Reading nanobody mutations against a DUF433 protein

The target is a bacterial DUF433 domain-containing protein: MKGRFAMKARGKTVHKTDYPHIVKTEGVNGGAATIEGTRIAVWHVVGYYYELGMSVEAILLDWDYLKPAAIFSALAYYHDNKREIDKLREENSYEHWLEHHAHKAAQTSPQ

The starting binder is a nanobody, numbered sequentially along its chain: QVQLQESGGGLVQPGSSLRLSCAASGFPFWILAMHWVRQAPGKGPEWVSSIDFDGYRTNYATSVKGRFSISRDNPSKTLYLQMNSLRPEDSAVYYCARPTRQLISSSGEIRYYRGQGTQVTVSS

All structures and binding effects here are computed estimates, which only experiments could confirm.

Round 1. What happens when P28W puts a large aromatic side chain in the binder's CDR1?

Prediction: The calculation disfavors it. Neither the start nor the variant has a reliable placement on the target, so contacts cannot explain why. The start remains the incumbent, the best design so far.

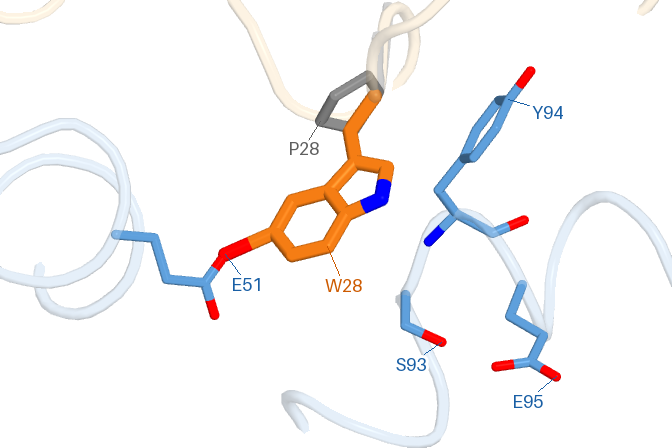
P28W is shown with target Glu51, Ser93 and Tyr94, with the old side chain gray, the new one orange and target residues blue. Throughout, dashed lines are the polar contacts of just the one model drawn; the text follows the consensus of the predictions, so the two can differ.

Round 2. How does D54Y, exchanging an acid for an aromatic ring in CDR2, fare?

Prediction: The modelled interaction gets weaker, and the incumbent stays. The binder's position is uncertain with either residue, leaving the cause open.

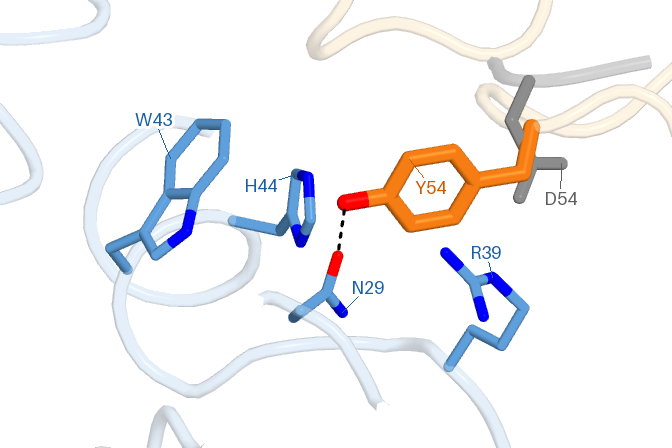
D54Y is shown with target Asn29, Arg39, Trp43 and His44.

Round 3. What about an aliphatic side chain at the same position, D54L?

Prediction: This is also disfavored by the calculation, again without a dependable structure to interpret. The binder keeps Asp54.

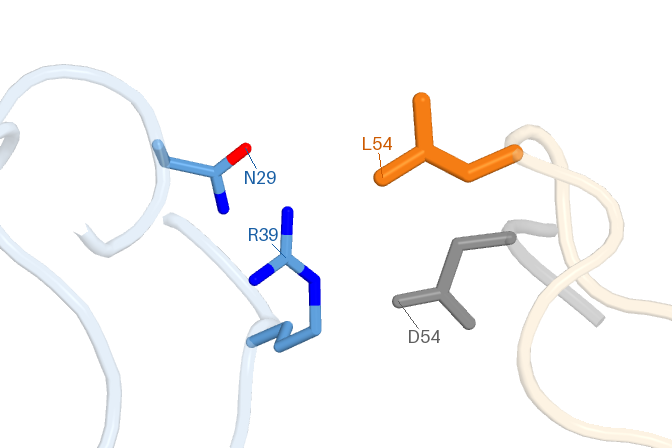
D54L appears with target Asn29 and Arg39.

Round 4. What if P99L and L103P together swap a proline and a leucine within CDR3?

Prediction: The modelled interaction gets much stronger, and this variant becomes the incumbent. The binder now takes a well-defined position, with its Leu99 against target Leu61 and Asp62, and its Pro103 against target Ala58 and Leu61. Proline restricts the backbone, so moving it may reshape the loop to lay nonpolar side chains along this target helix. Neither mutation can be credited alone.

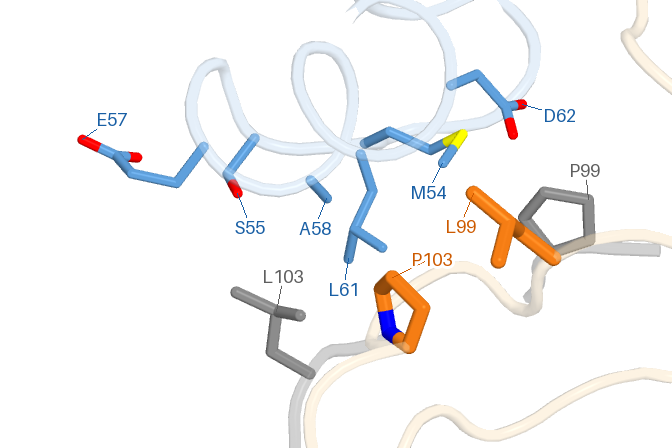
P99L and L103P are shown with target residues including Ala58, Leu61 and Asp62.

Round 5. How does L32F in CDR1 fare alongside R57I in CDR2?

Prediction: The calculation strongly disfavors the pair, and it is dropped. In the incumbent, binder Leu32 rests against target Tyr48 and Leu52, and binder Arg57 against target Tyr65. The variant cannot be placed reliably. The phenyl ring may crowd its site, or isoleucine may lack arginine's reach.

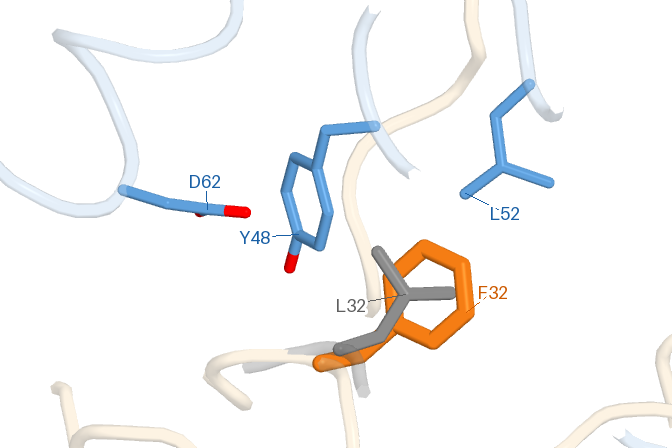
L32F is shown with target Tyr48, Leu52 and Asp62.

Round 6. What follows from A33P in CDR1 plus a charge reversal in CDR3, R101E?

Prediction: The modelled interaction becomes far weaker, with no clear binding arrangement. The incumbent, which stays, has hydrogen bonds from its Ala33 backbone to target Tyr48 and from its Arg101 to the backbone of target Leu52. Proline lacks a backbone NH, and glutamate's side chain cannot donate hydrogen bonds as arginine's does, so either mutation could be responsible.

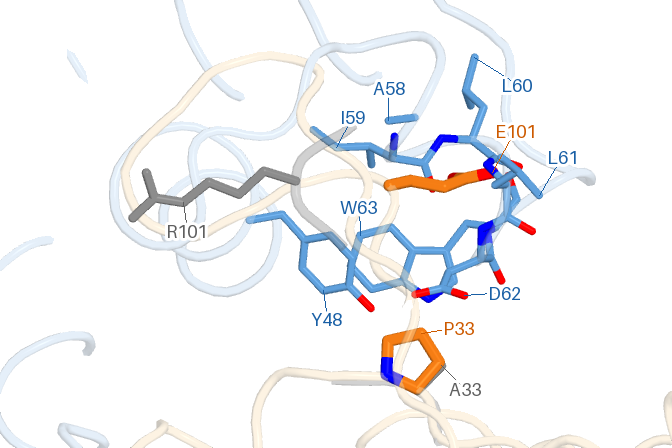
A33P and R101E are overlaid on the earlier design's pose, with target residues including Tyr48, Ala58 and Asp62.

Round 7. Does combining F27V in CDR1 with P103M in CDR3 help or hurt?

Prediction: The combination is disfavored by the calculation and set aside. Binder position 27 makes no lasting target contact with either residue, while Met103 gives up proline's contacts with target Ala58 and Leu61. That loss is a plausible cause, though F27V could also alter CDR1's shape.

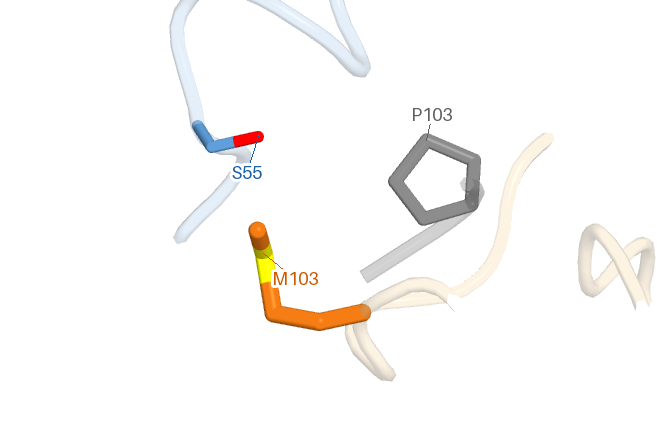
P103M is shown with target Ser55, with the old binder overlaid on the new pose.

Round 8. What does G26Y do by giving a CDR1 glycine a bulky side chain?

Prediction: The modelled interaction is essentially unchanged, so the incumbent stays. Glycine has no consistent target contact, whereas binder Tyr26 makes a backbone hydrogen bond to target Tyr94. Binder Asp52 also gains a hydrogen bond to target Tyr65. Such bonds may add little when they merely replace bonds to water.

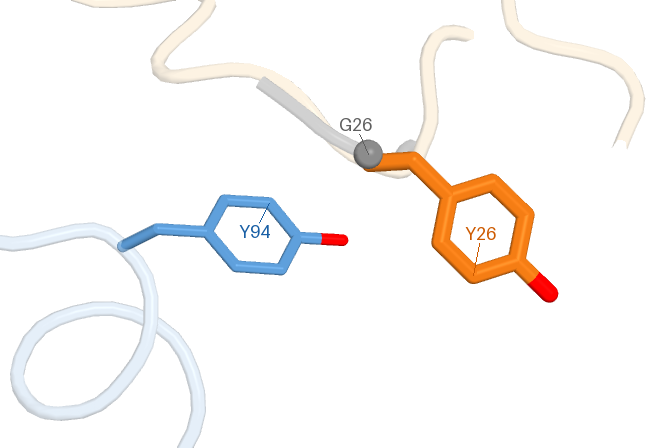
G26Y appears with target Tyr94.

Round 9. How about L32Y in CDR1 together with I104V in CDR3?

Prediction: The calculation heavily disfavors this pair, and neither mutation is kept. The incumbent's Leu32 touches target Tyr48 and Leu52, and its Ile104 touches target Leu61, but the variant has no trustworthy placement. Both aromatic replacements at binder position 32 accompany large setbacks, suggesting limited room, although each comes with a second mutation.

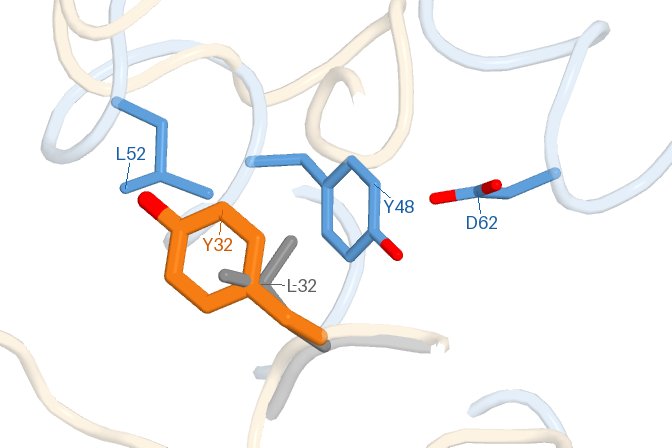
L32Y is overlaid on the earlier design's pose, with target Tyr48, Leu52 and Asp62.

Round 10. What is the effect of P28V, replacing a CDR1 proline with a similarly sized residue?

Prediction: A weaker modelled interaction leaves proline in place. Both residues lie against target Glu51 and Leu52, so contacts do not explain the difference. Since tryptophan is also disfavored here, proline's backbone constraint may matter.

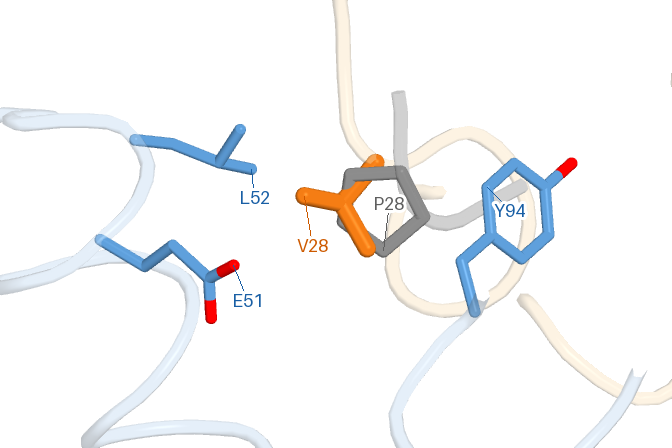
P28V is shown with target Glu51, Leu52 and Tyr94.

Round 11. What happens with G26R in CDR1 and D54I in CDR2?

Prediction: The modelled interaction gets much weaker, and the incumbent stands. Binder Asp54 forms a salt bridge with target Arg39 that isoleucine cannot make, and the variant's position becomes uncertain. Losing the charge pair is a likely contributor, but G26R may share the blame.

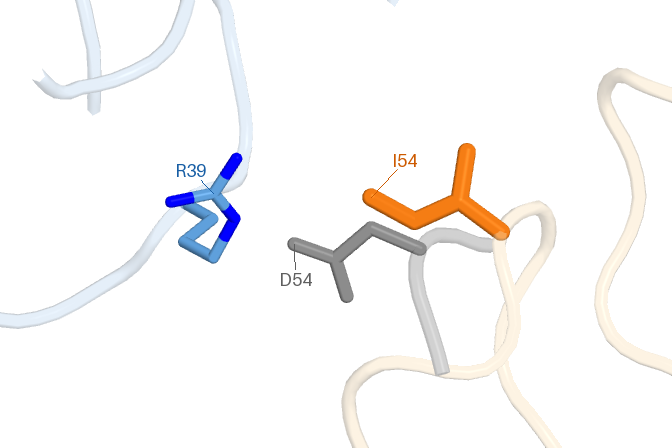
D54I appears with target Arg39.

Round 12. Does L32I, which only moves a side-chain branch in CDR1, make a difference?

Prediction: It is favored by the calculation and joins the incumbent. Like leucine, binder Ile32 contacts target Tyr48 and Leu52, while binder Asp52 gains a contact with target Trp63. The new shape may let neighboring loops settle more closely without adding bulk.

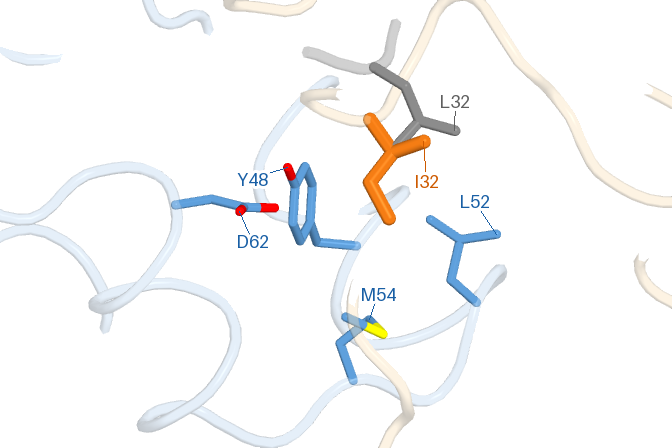
L32I is shown with target Tyr48, Leu52, Met54 and Asp62.

Round 13. How does the calculation treat R101Y in CDR3?

Prediction: It strongly disfavors the mutation, so arginine stays. Binder Arg101 lies along target Gly53 and Met54 and hydrogen bonds through its backbone to target Ser55. Tyrosine only grazes this loop, and binder Leu99 loses contact with target Ala58. New contacts with target His44, Tyr65 and Asn92 do not compensate. Flexible arginine probably follows the loop better than a rigid ring can.

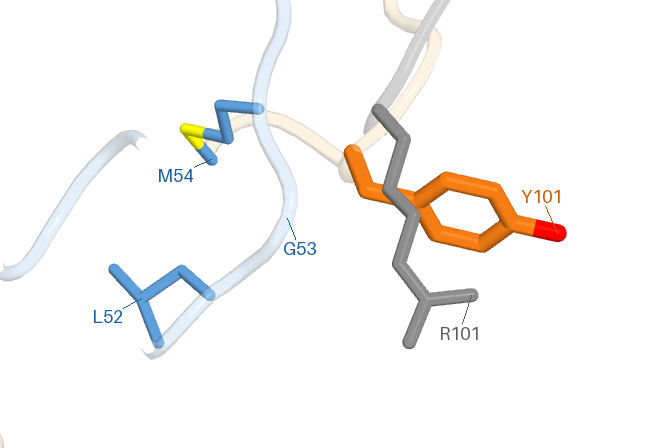
R101Y appears with target Leu52, Gly53 and Met54.

Round 14. What comes of adding two methyl groups in CDR1 with A33V?

Prediction: The modelled interaction gets stronger, and the mutation is carried forward. Binder Val33 keeps alanine's backbone hydrogen bond to target Tyr48 and its contact with target Asp62, and also reaches target Trp63. Binder Ile31 now touches target His44. Valine appears to fill spare space while keeping the backbone NH that proline lacks.

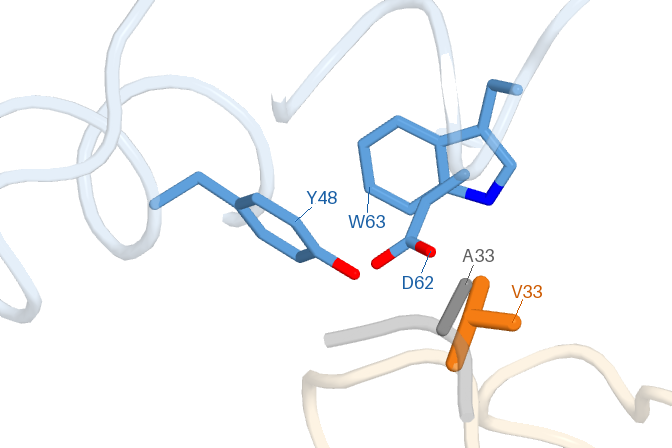
A33V is shown with target Tyr48, Asp62 and Trp63.

Round 15. What if D54E lengthens the CDR2 acid by one carbon?

Prediction: The mutation is disfavored by the calculation and is not kept. The salt bridge to target Arg39 survives, but binder Ile31 loses contact with target Trp43 and His44, and binder Ile32 with target Met54. Accommodating the longer acid may nudge CDR1 out of place.

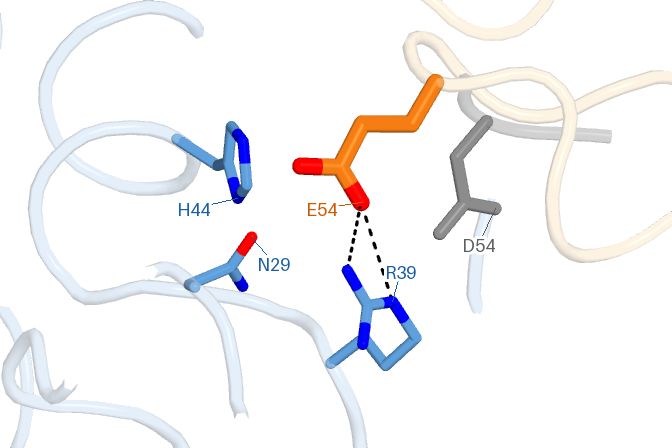
D54E appears with target Asn29, Arg39 and His44.

Round 16. How does Y56E, trading a CDR2 ring for an acid, fare?

Prediction: The modelled interaction stays about the same, and the incumbent is retained. Both residues rest against target Arg39. Glutamate gains no salt bridge, suggesting that a nearby opposite charge is not enough without suitable geometry.

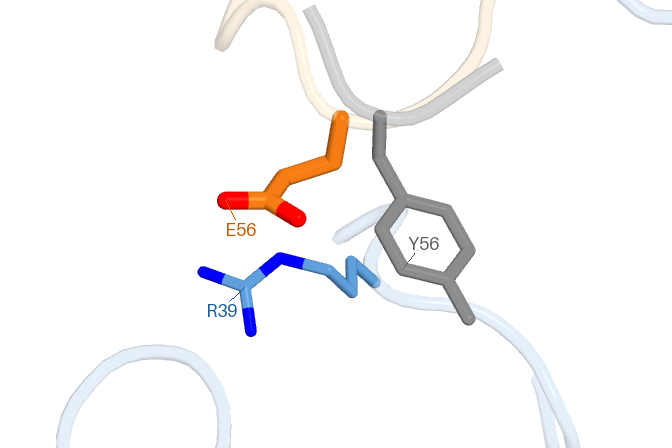
Y56E is shown with target Arg39.

The best design overall carries L32I, A33V, P99L and L103P. The calculation favors it far above the start, and its interface is predicted with confidence.

Its sequence is: QVQLQESGGGLVQPGSSLRLSCAASGFPFWIIVMHWVRQAPGKGPEWVSSIDFDGYRTNYATSVKGRFSISRDNPSKTLYLQMNSLRPEDSAVYYCARLTRQPISSSGEIRYYRGQGTQVTVSS

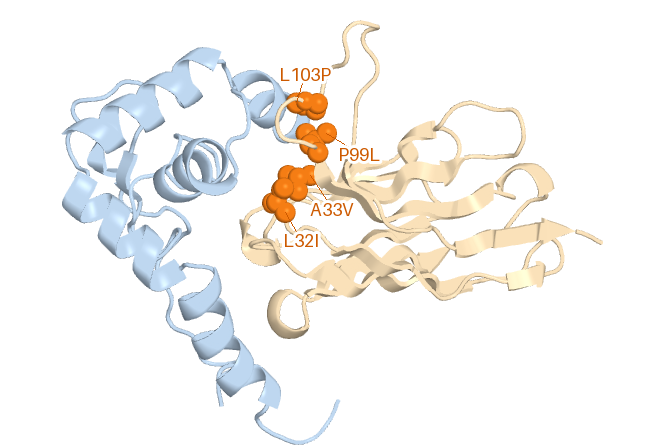
The final complex shows the target in pale blue and the binder in pale orange, with side chains that differ from the start as orange spheres.

The predictions favor a binder that covers this target's helices with closely fitting nonpolar side chains. In CDR3, Leu99, Pro103, Ile104 and Ile110 gather around target Leu61. In CDR1, the branched Ile31, Ile32 and Val33 cover target His44, Tyr48 and Trp63, with a backbone hydrogen bond to Tyr48, and Pro28 meets target Leu52. Two binder aromatics, never varied here, extend the interface: Trp30 against target Tyr94 and Trp97, and Phe53 against target Ile40, His44 and Trp63.

Along the target's loops, the predictions favor a short acid at binder position 54 for target Arg39, and arginine at binder position 101 for target Gly53 to Ser55. They argue against lengthening or removing that acid, putting tyrosine at binder position 101, or replacing binder Pro28 with valine or tryptophan. Less certainly, because these come from paired mutations, they also disfavor binders with an aromatic at 32, proline at 33, glutamate at 101 or methionine at 103.